Antibody Fv variants against a gammaproteobacterial cytoplasmic protein

The target is a cytoplasmic protein from Gammaproteobacteria: MAWELESLSKCLSSNANWNVSIDGDCLSITDEDGLDAYVAISGDQILVETLLFATDTVTDVAALNEQILRTHQFVPLTTVAITAIEGQSYYMAFGALSARSTEDSVLLEVETLFANVPVLLQAYAEYLN

The starting Fv, numbered sequentially along each chain, is: VH: QVQLVQSGAEVKKPGSSVKVSCKASGYIFNIFSIHWVRQAPGQGLEWMGIIDLLDGRIYYNQRFKGRVTITADESTSTAYMELSSLRSEDTAVYYCARQANTGTRLQYWGQGTLVTVSS VL: DIVMTQTPLSLSVTPGQPASISCRSSQSLPQTRWFSHLHWYLQKPGQSPQLLIYKISNRYSGVPDRFSGSGSGTDFTLKISRVEAEDVGVYYCMQGLQTPYTFGQGTKLEIK

Predicted complex (target, then binder):
């Protein structure tokens, strides 16, 4: 199955709890709690991404990075990374799927990302401020 | 379903203080910021301040010059706004509002609390 | 402080006709896909404000597609393609770039 932005939008809109809109060449998704994510097709991948917080808010970046590396294997289907947006660094939660993933896999990835975000935010809160 | 339920209307005398509560339910309280916004009768919206419950930071509109204190109690999922040294110009409806996780859009609003300041 | 200026401050519209509200900021509001800086709220008579449009052009959940937002830099517009009776109320733009966050003065929409 080859995904396109419109077919991906239709798939993700099947979840009544999500507000899905096209935002340029990606999809913006908001869950019922107001958590935001973006979904994009990038070559052979579907990427599901959301920001957690800026690195500037972290009191001990090395300690947090160590914690992330030691624990991220226990976070199902979601990875944590640092990315740059307009010259600022952010921690990001993301998942990467094959562009040939089934509809069920795409829905599960997005659902799991939204479920992981609050857990990750709470787990990392002691490293902020 | 996300809800923000505020305390009831209050009548106060000039020079006193008022503390408005905002009880949150239907979501994880300490990962979202809470804003306070007021609206004087027949007037527009005025932002008062924000508490970021994830990192504990609080920012105030300096127009209130230290008269506003925003707090939260995580055990009861309740935010509070206290306005001191009340003046008649502080007569307004006071709202709490919860923002999205990324960005300052105010997705959910409390029902508002009328505070009337009169002698 | 960033000043948000709305025009007009009052609109009287025949049902079924379009409406347009302008919002101008005193300084540029940068736009990225991640960060939202310009939002619109509707306050219906006797109600709390409600989010209408966020990040310039995204309709919030439950908002009819007759509402649209556009703009960049310092100039932003909310449009209603065909006004209905339920659209009555006061519309506010808001900047979320920096504290203190600020609203426009409001635009009161009435049916005539």

All structures are computer models, and all effects on binding are predicted from them rather than measured.

VH Ile31→Trp is predicted to diminish binding sharply. In the starting baseline, this CDR-H1 isoleucine rests against Pro118 and Leu121 on a target helix. With tryptophan, the Fv has no reliable modelled placement, which suggests that the indole is too bulky for this hydrophobic patch.

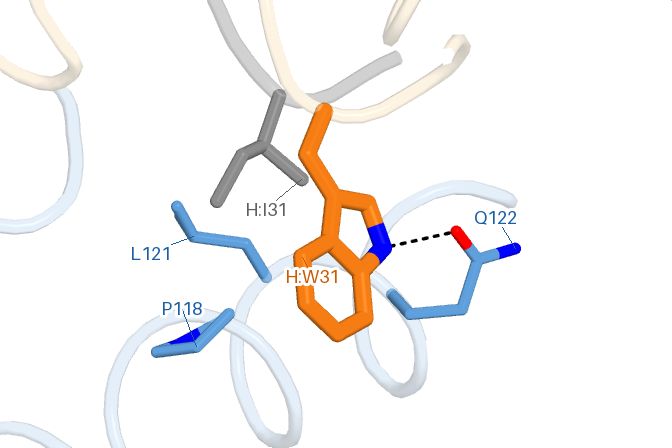
VH Ile31→Trp beside target Pro118, Leu121 and Gln122, with the old side chain gray, the new one orange and target residues blue. Each close-up shows one of several predicted models, with close polar atoms joined by dashes; the text goes by what most predictions agree on, which may be fewer bonds.

VH Arg57→Lys leaves predicted binding essentially unchanged. Either side chain at this CDR-H2 position lies against target Asn129, so one long, basic residue appears able to stand in for the other. The baseline keeps arginine.

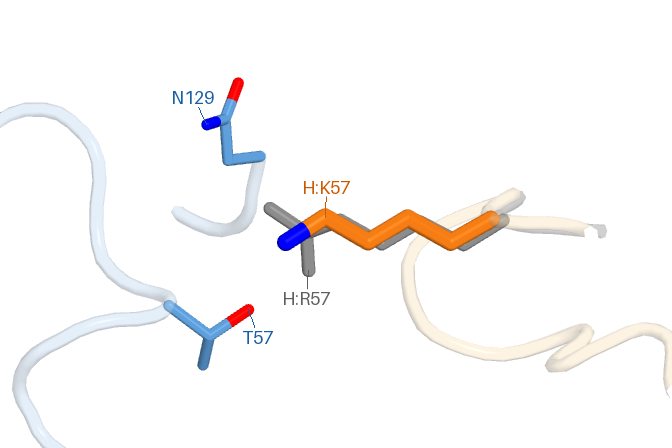
VH Arg57→Lys with target Thr57 and Asn129.

VH Ile31→Lys + VH Leu54→Ile is predicted to diminish binding greatly. Both original residues touch target Leu121, and VH Leu54 also reaches target Leu128. The variant yields no dependable complex. A charge on the nonpolar helix face is a plausible cause, although the altered branching at VH 54 may contribute.

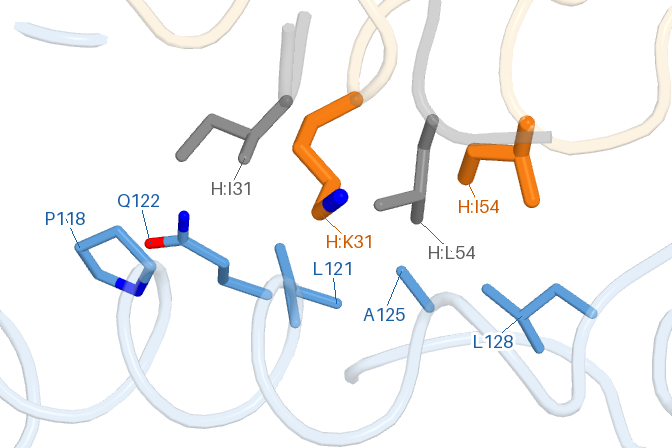
VH Ile31→Lys + VH Leu54→Ile near target Pro118, Leu121, Gln122, Ala125 and Leu128.

For VH Ile31→Asp + VH Arg57→Ser + VL Thr32→His, the prediction is severely diminished binding. The baseline residues meet the target at the helix, Asn129 and Glu86, respectively, but their replacements cannot be placed with confidence. Burying a carboxylate at VH 31 would probably be costly, though its effect is not isolated.

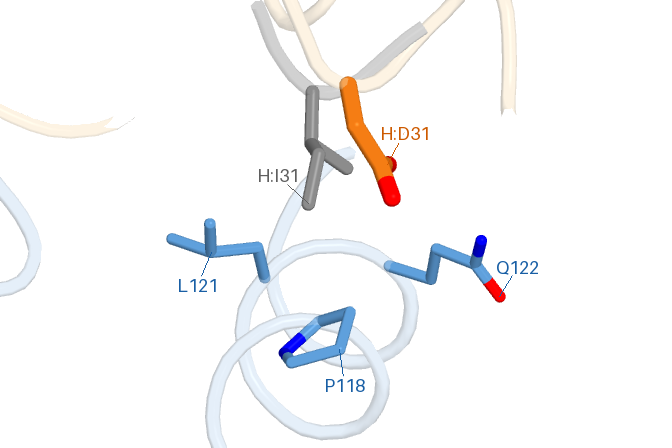
VH Ile31→Asp with target Pro118, Leu121 and Gln122.

VH Leu54→Tyr + VH Arg57→Ser + VL Thr32→Phe is also predicted to diminish binding steeply. Aromatic rings replace smaller side chains that adjoined target Leu121, Leu128 and Glu86, while serine shortens the reach toward target Asn129. Crowding is possible, but there is no trustworthy structure to show it.

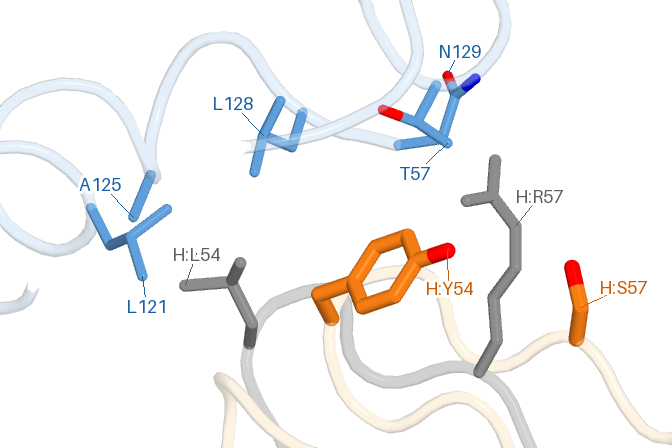
VH Leu54→Tyr + VH Arg57→Ser near target Thr57, Leu121, Ala125, Leu128 and Asn129.

VH Asp55→Ser + VL Thr32→Asp is predicted to boost binding greatly. VH Ser55, like the aspartate, only grazes target Leu128 and Asn129, and VL Asp32 keeps the contact with target Glu86 while bringing like charges together. These contacts do not explain the gain, though removing an acid at VH 55 may ease repulsion from the acidic target. Elsewhere, VH Leu54 now touches target Ala125, and VH Arg57 and Gln107 hydrogen-bond to the target backbone at Asp56 and Gly34, respectively. Both replacements enter the baseline.

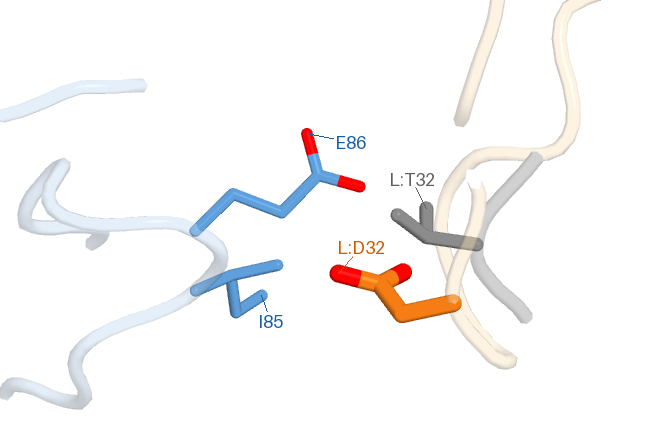
VL Thr32→Asp beside target Ile85 and Glu86.

VH Thr102→Lys is predicted to boost binding. The CDR-H3 threonine hydrogen-bonded to target Asp36 and touched Leu51, whereas lysine lies against target Leu52 and bonds to its backbone. Nearby, VH Asn101 trades its bond to the target Asp36 backbone for a main-chain bond with Gly34, VH Gln107 loses its bond to target Gly34, and VL Arg33 gains a salt bridge to target Asp25. The benefit may reflect this wider rearrangement. The variant becomes the baseline.

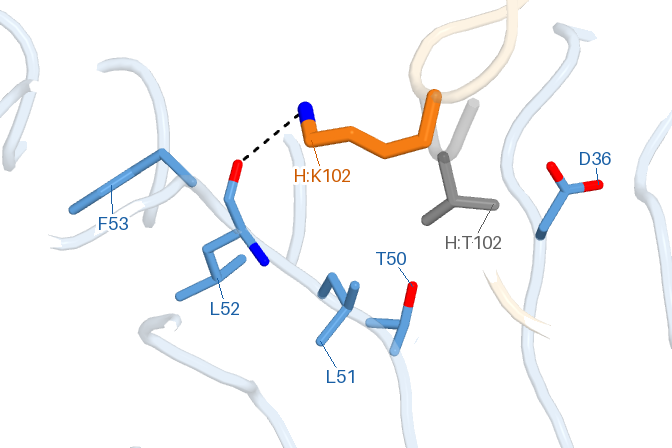
VH Thr102→Lys with target Asp36, Thr50, Leu51, Leu52 and Phe53.

With VH Ile31→Met + VH Arg105→Ser + VL Arg33→Trp, binding is predicted to diminish sharply. In the baseline, VH Arg105 pairs with target Asp36, while VL Arg33 pairs with target Asp25 and lies along Cys26 and Tyr38. No reliable complex emerges, plausibly because neither serine nor tryptophan can supply those salt bridges.

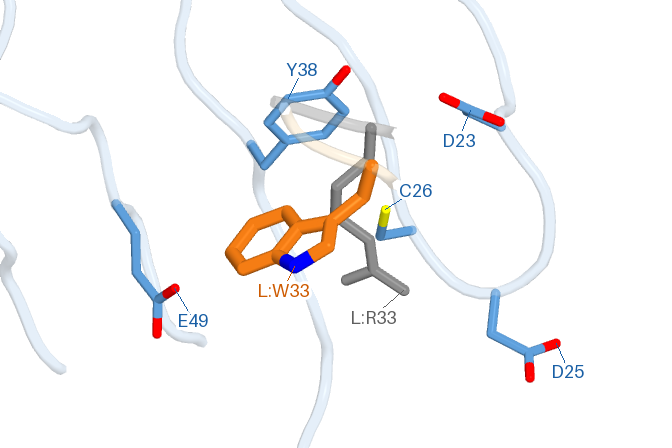
VL Arg33→Trp among target Asp23, Asp25, Cys26, Tyr38 and Glu49.

VH Ser55→Gly + VL Tyr54→Ser is predicted to diminish binding greatly. VH 55 stays at the fringe of the interface. The framework residue VL Tyr54, however, hydrogen-bonded to target Asn19 and Thr30, and serine makes no lasting contact. Its hydroxyl probably falls short, although glycine may also loosen CDR-H2.

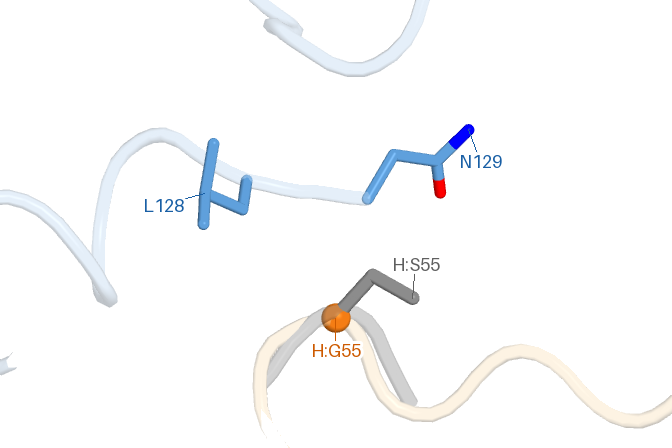
VH Ser55→Gly near target Leu128 and Asn129.

VH Ile31→Phe + VL Tyr54→His likewise gives much diminished predicted binding. Phenylalanine still meets target Pro118 and Leu121, but histidine loses the bonds to target Asn19 and Thr30. VH Asn101 and Tyr108 also lose their bonds to the target backbone. The pattern again points to VL Tyr54 without isolating it.

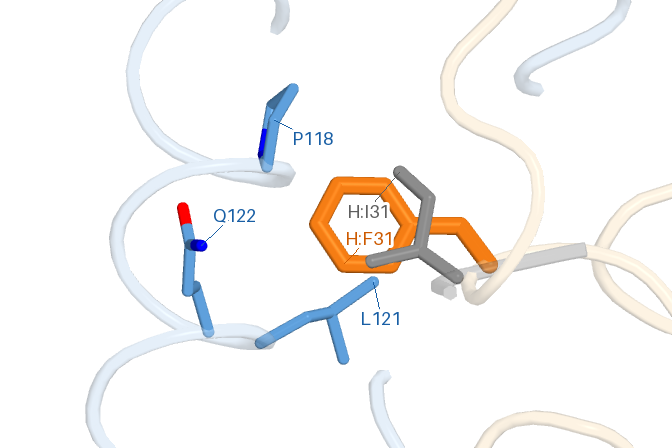
VH Ile31→Phe beside target Pro118, Leu121 and Gln122.

VH Arg57→Thr + VH Arg98→Asn + VH Asn101→Met is predicted to diminish binding severely. Methionine keeps the contacts with target Gly34 and Leu35 and extends to Val117 and Leu121. However, the arginines' hydrogen bonds to the target backbone disappear, at Asp56 and Asn129 for VH 57 and at Asp33 for VH 98. Losing these bonds and two positive charges may outweigh the added packing.

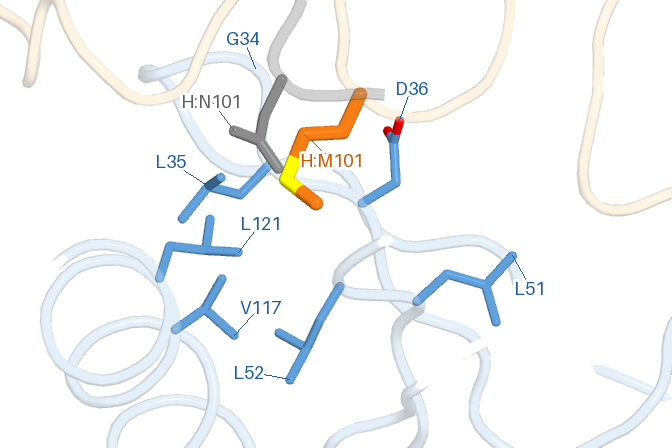
VH Asn101→Met among target Gly34, Leu35, Val117 and Leu121.

For VH Ile31→Val + VH Arg105→Leu, binding is predicted to diminish steeply. The shorter valine retains target Leu121 but no longer reaches Pro118. Leucine forfeits the salt bridge to target Asp36 and finds no stable partner. Either loss could account for the decline.

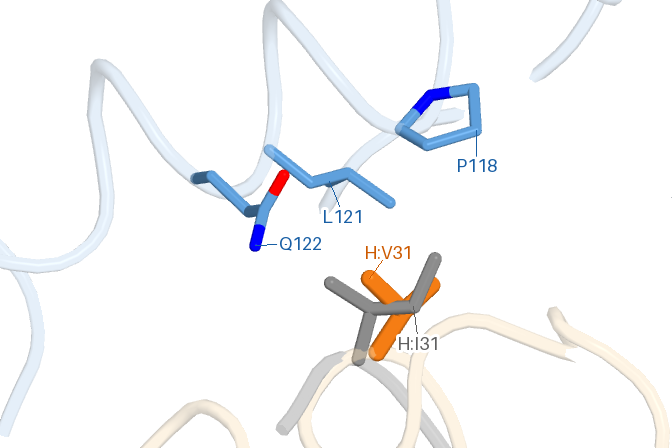
VH Ile31→Val with target Pro118, Leu121 and Gln122.

VH Asn101→Leu + VH Lys102→Thr + VL Asp32→Thr is predicted to boost binding. Leucine keeps the contact with target Leu35, adds Asp33, and moves its main-chain bond from target Gly34 to Asp33. VH Thr102 gives up target Leu52, takes over the Gly34 pairing and bonds to the Asp36 backbone. VH Arg105 and Gln107 gain bonds to the target backbone, although VH Arg57 and Arg98 each lose one. VL Thr32 removes the like charge beside target Glu86. A closer CDR-H3 fit and reduced repulsion may both help, and all three replacements are carried forward.

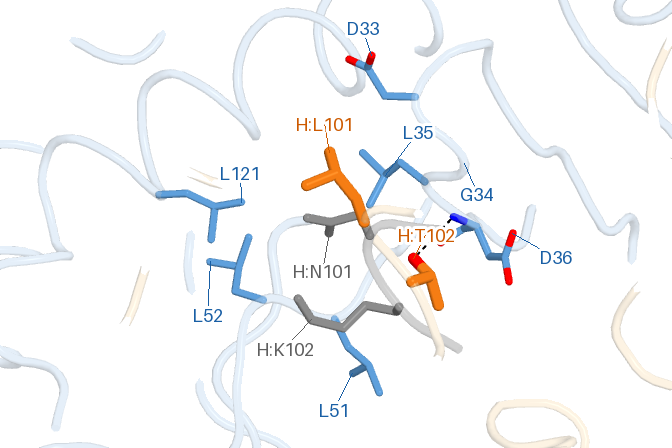
VH Asn101→Leu + VH Lys102→Thr near target Asp33, Gly34, Leu35, Asp36 and Leu52.

VH Arg57→Leu + VH Leu101→Phe is predicted to diminish binding sharply. VH Leu57 still touches target Asn129 but lacks arginine's hydrogen bond to its backbone. Phenylalanine preserves the contacts with target Asp33 and Leu35 and adds Leu121, while VH Ile31 loses target Gln122. The missing bond and charge, or crowding by the ring, could be responsible.

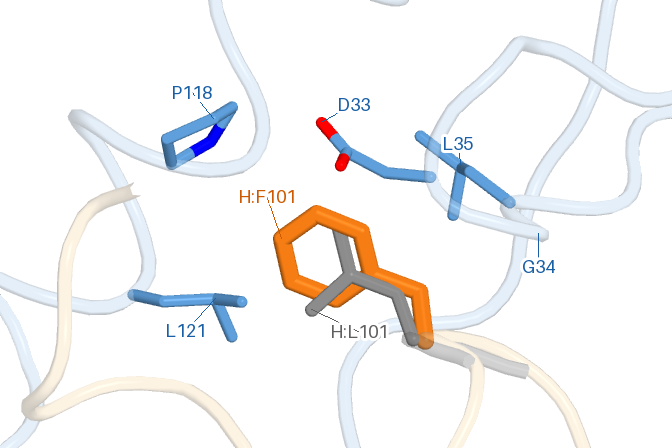
VH Leu101→Phe with target Asp33, Gly34, Leu35, Pro118 and Leu121.

With VH Ser55→Asp + VH Leu101→Asn + VL Thr32→Glu, predicted binding is greatly diminished. Asparagine stays against target Leu35 but loses the main-chain pairing with Asp33. Glutamate puts a negative charge next to target Glu86, and VH Asp55 remains peripheral while its neighbour Leu54 loses target Ala125. Added acids and a looser CDR-H3 fit are both plausible causes.

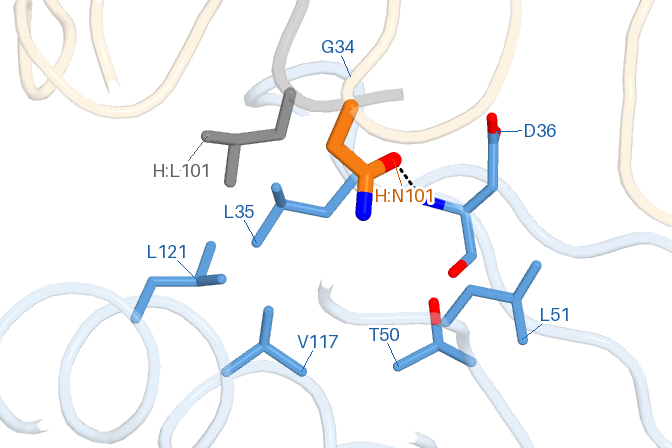
VH Leu101→Asn among target Gly34, Leu35, Asp36, Val117 and Leu121.

VH Asn30→Ser + VH Arg105→Glu is predicted to diminish binding. Either residue at VH 30 only brushes target Gln122. Glutamate at VH 105 loses both the salt bridge to target Asp36 and the bond to the Gly34 backbone, making the charge reversal the likelier cause. The baseline is retained.

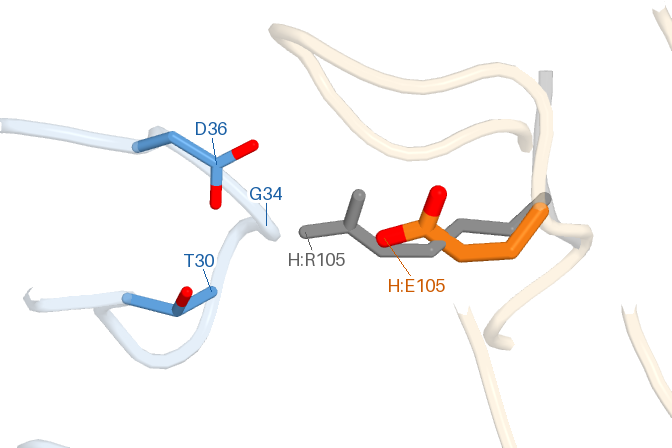
VH Arg105→Glu near target Thr30, Gly34 and Asp36.

The best design overall differs from the start by VH Asp55→Ser + VH Asn101→Leu, since VH 102 and VL 32 have returned to threonine. Together, the two replacements are predicted to boost binding greatly, and the interface is modelled with confidence.

Its sequence is: VH: QVQLVQSGAEVKKPGSSVKVSCKASGYIFNIFSIHWVRQAPGQGLEWMGIIDLLSGRIYYNQRFKGRVTITADESTSTAYMELSSLRSEDTAVYYCARQALTGTRLQYWGQGTLVTVSS VL: DIVMTQTPLSLSVTPGQPASISCRSSQSLPQTRWFSHLHWYLQKPGQSPQLLIYKISNRYSGVPDRFSGSGSGTDFTLKISRVEAEDVGVYYCMQGLQTPYTFGQGTKLEIK

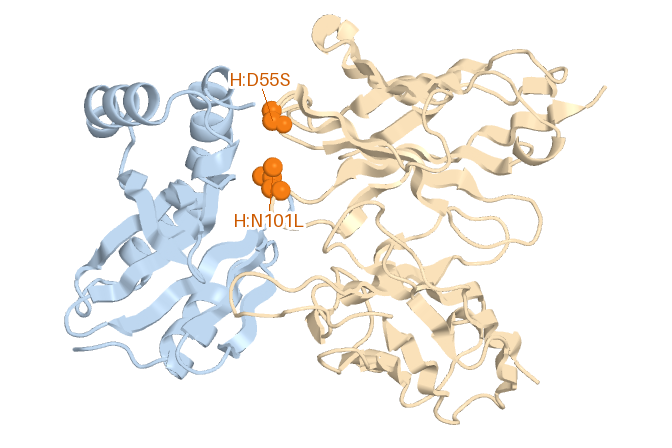
The final complex, with the target pale blue, the Fv pale orange and the side chains that differ from the start as orange spheres.

Against the target helix from Pro118 to Ala125, the predictions favor medium-sized aliphatic side chains, namely VH Ile31 and Leu54. Beside them, they favor a small, neutral serine at VH 55 and a long, basic residue at VH 57. Along target Asp33 to Asp36, the preferred CDR-H3 pairs its backbone through VH Leu101 and Thr102, while VH Arg98 and Arg105 form salt bridges. VL Arg33 complements target Asp23 and Asp25, and VL Tyr54 extends a hydroxyl to target Asn19 and Thr30. The aromatic VL Trp34 and Phe35 cover the surface around target Leu51 and Ile85, although no variant tests them.

The predictions most directly disfavor tryptophan at VH 31. On the less certain evidence of combined replacements, they also argue against charge at VH 31, an acid at VH 55, aromatic bulk at VH 54 or 101, a shorter side chain at VL 54, and loss of positive charge from the interface arginines.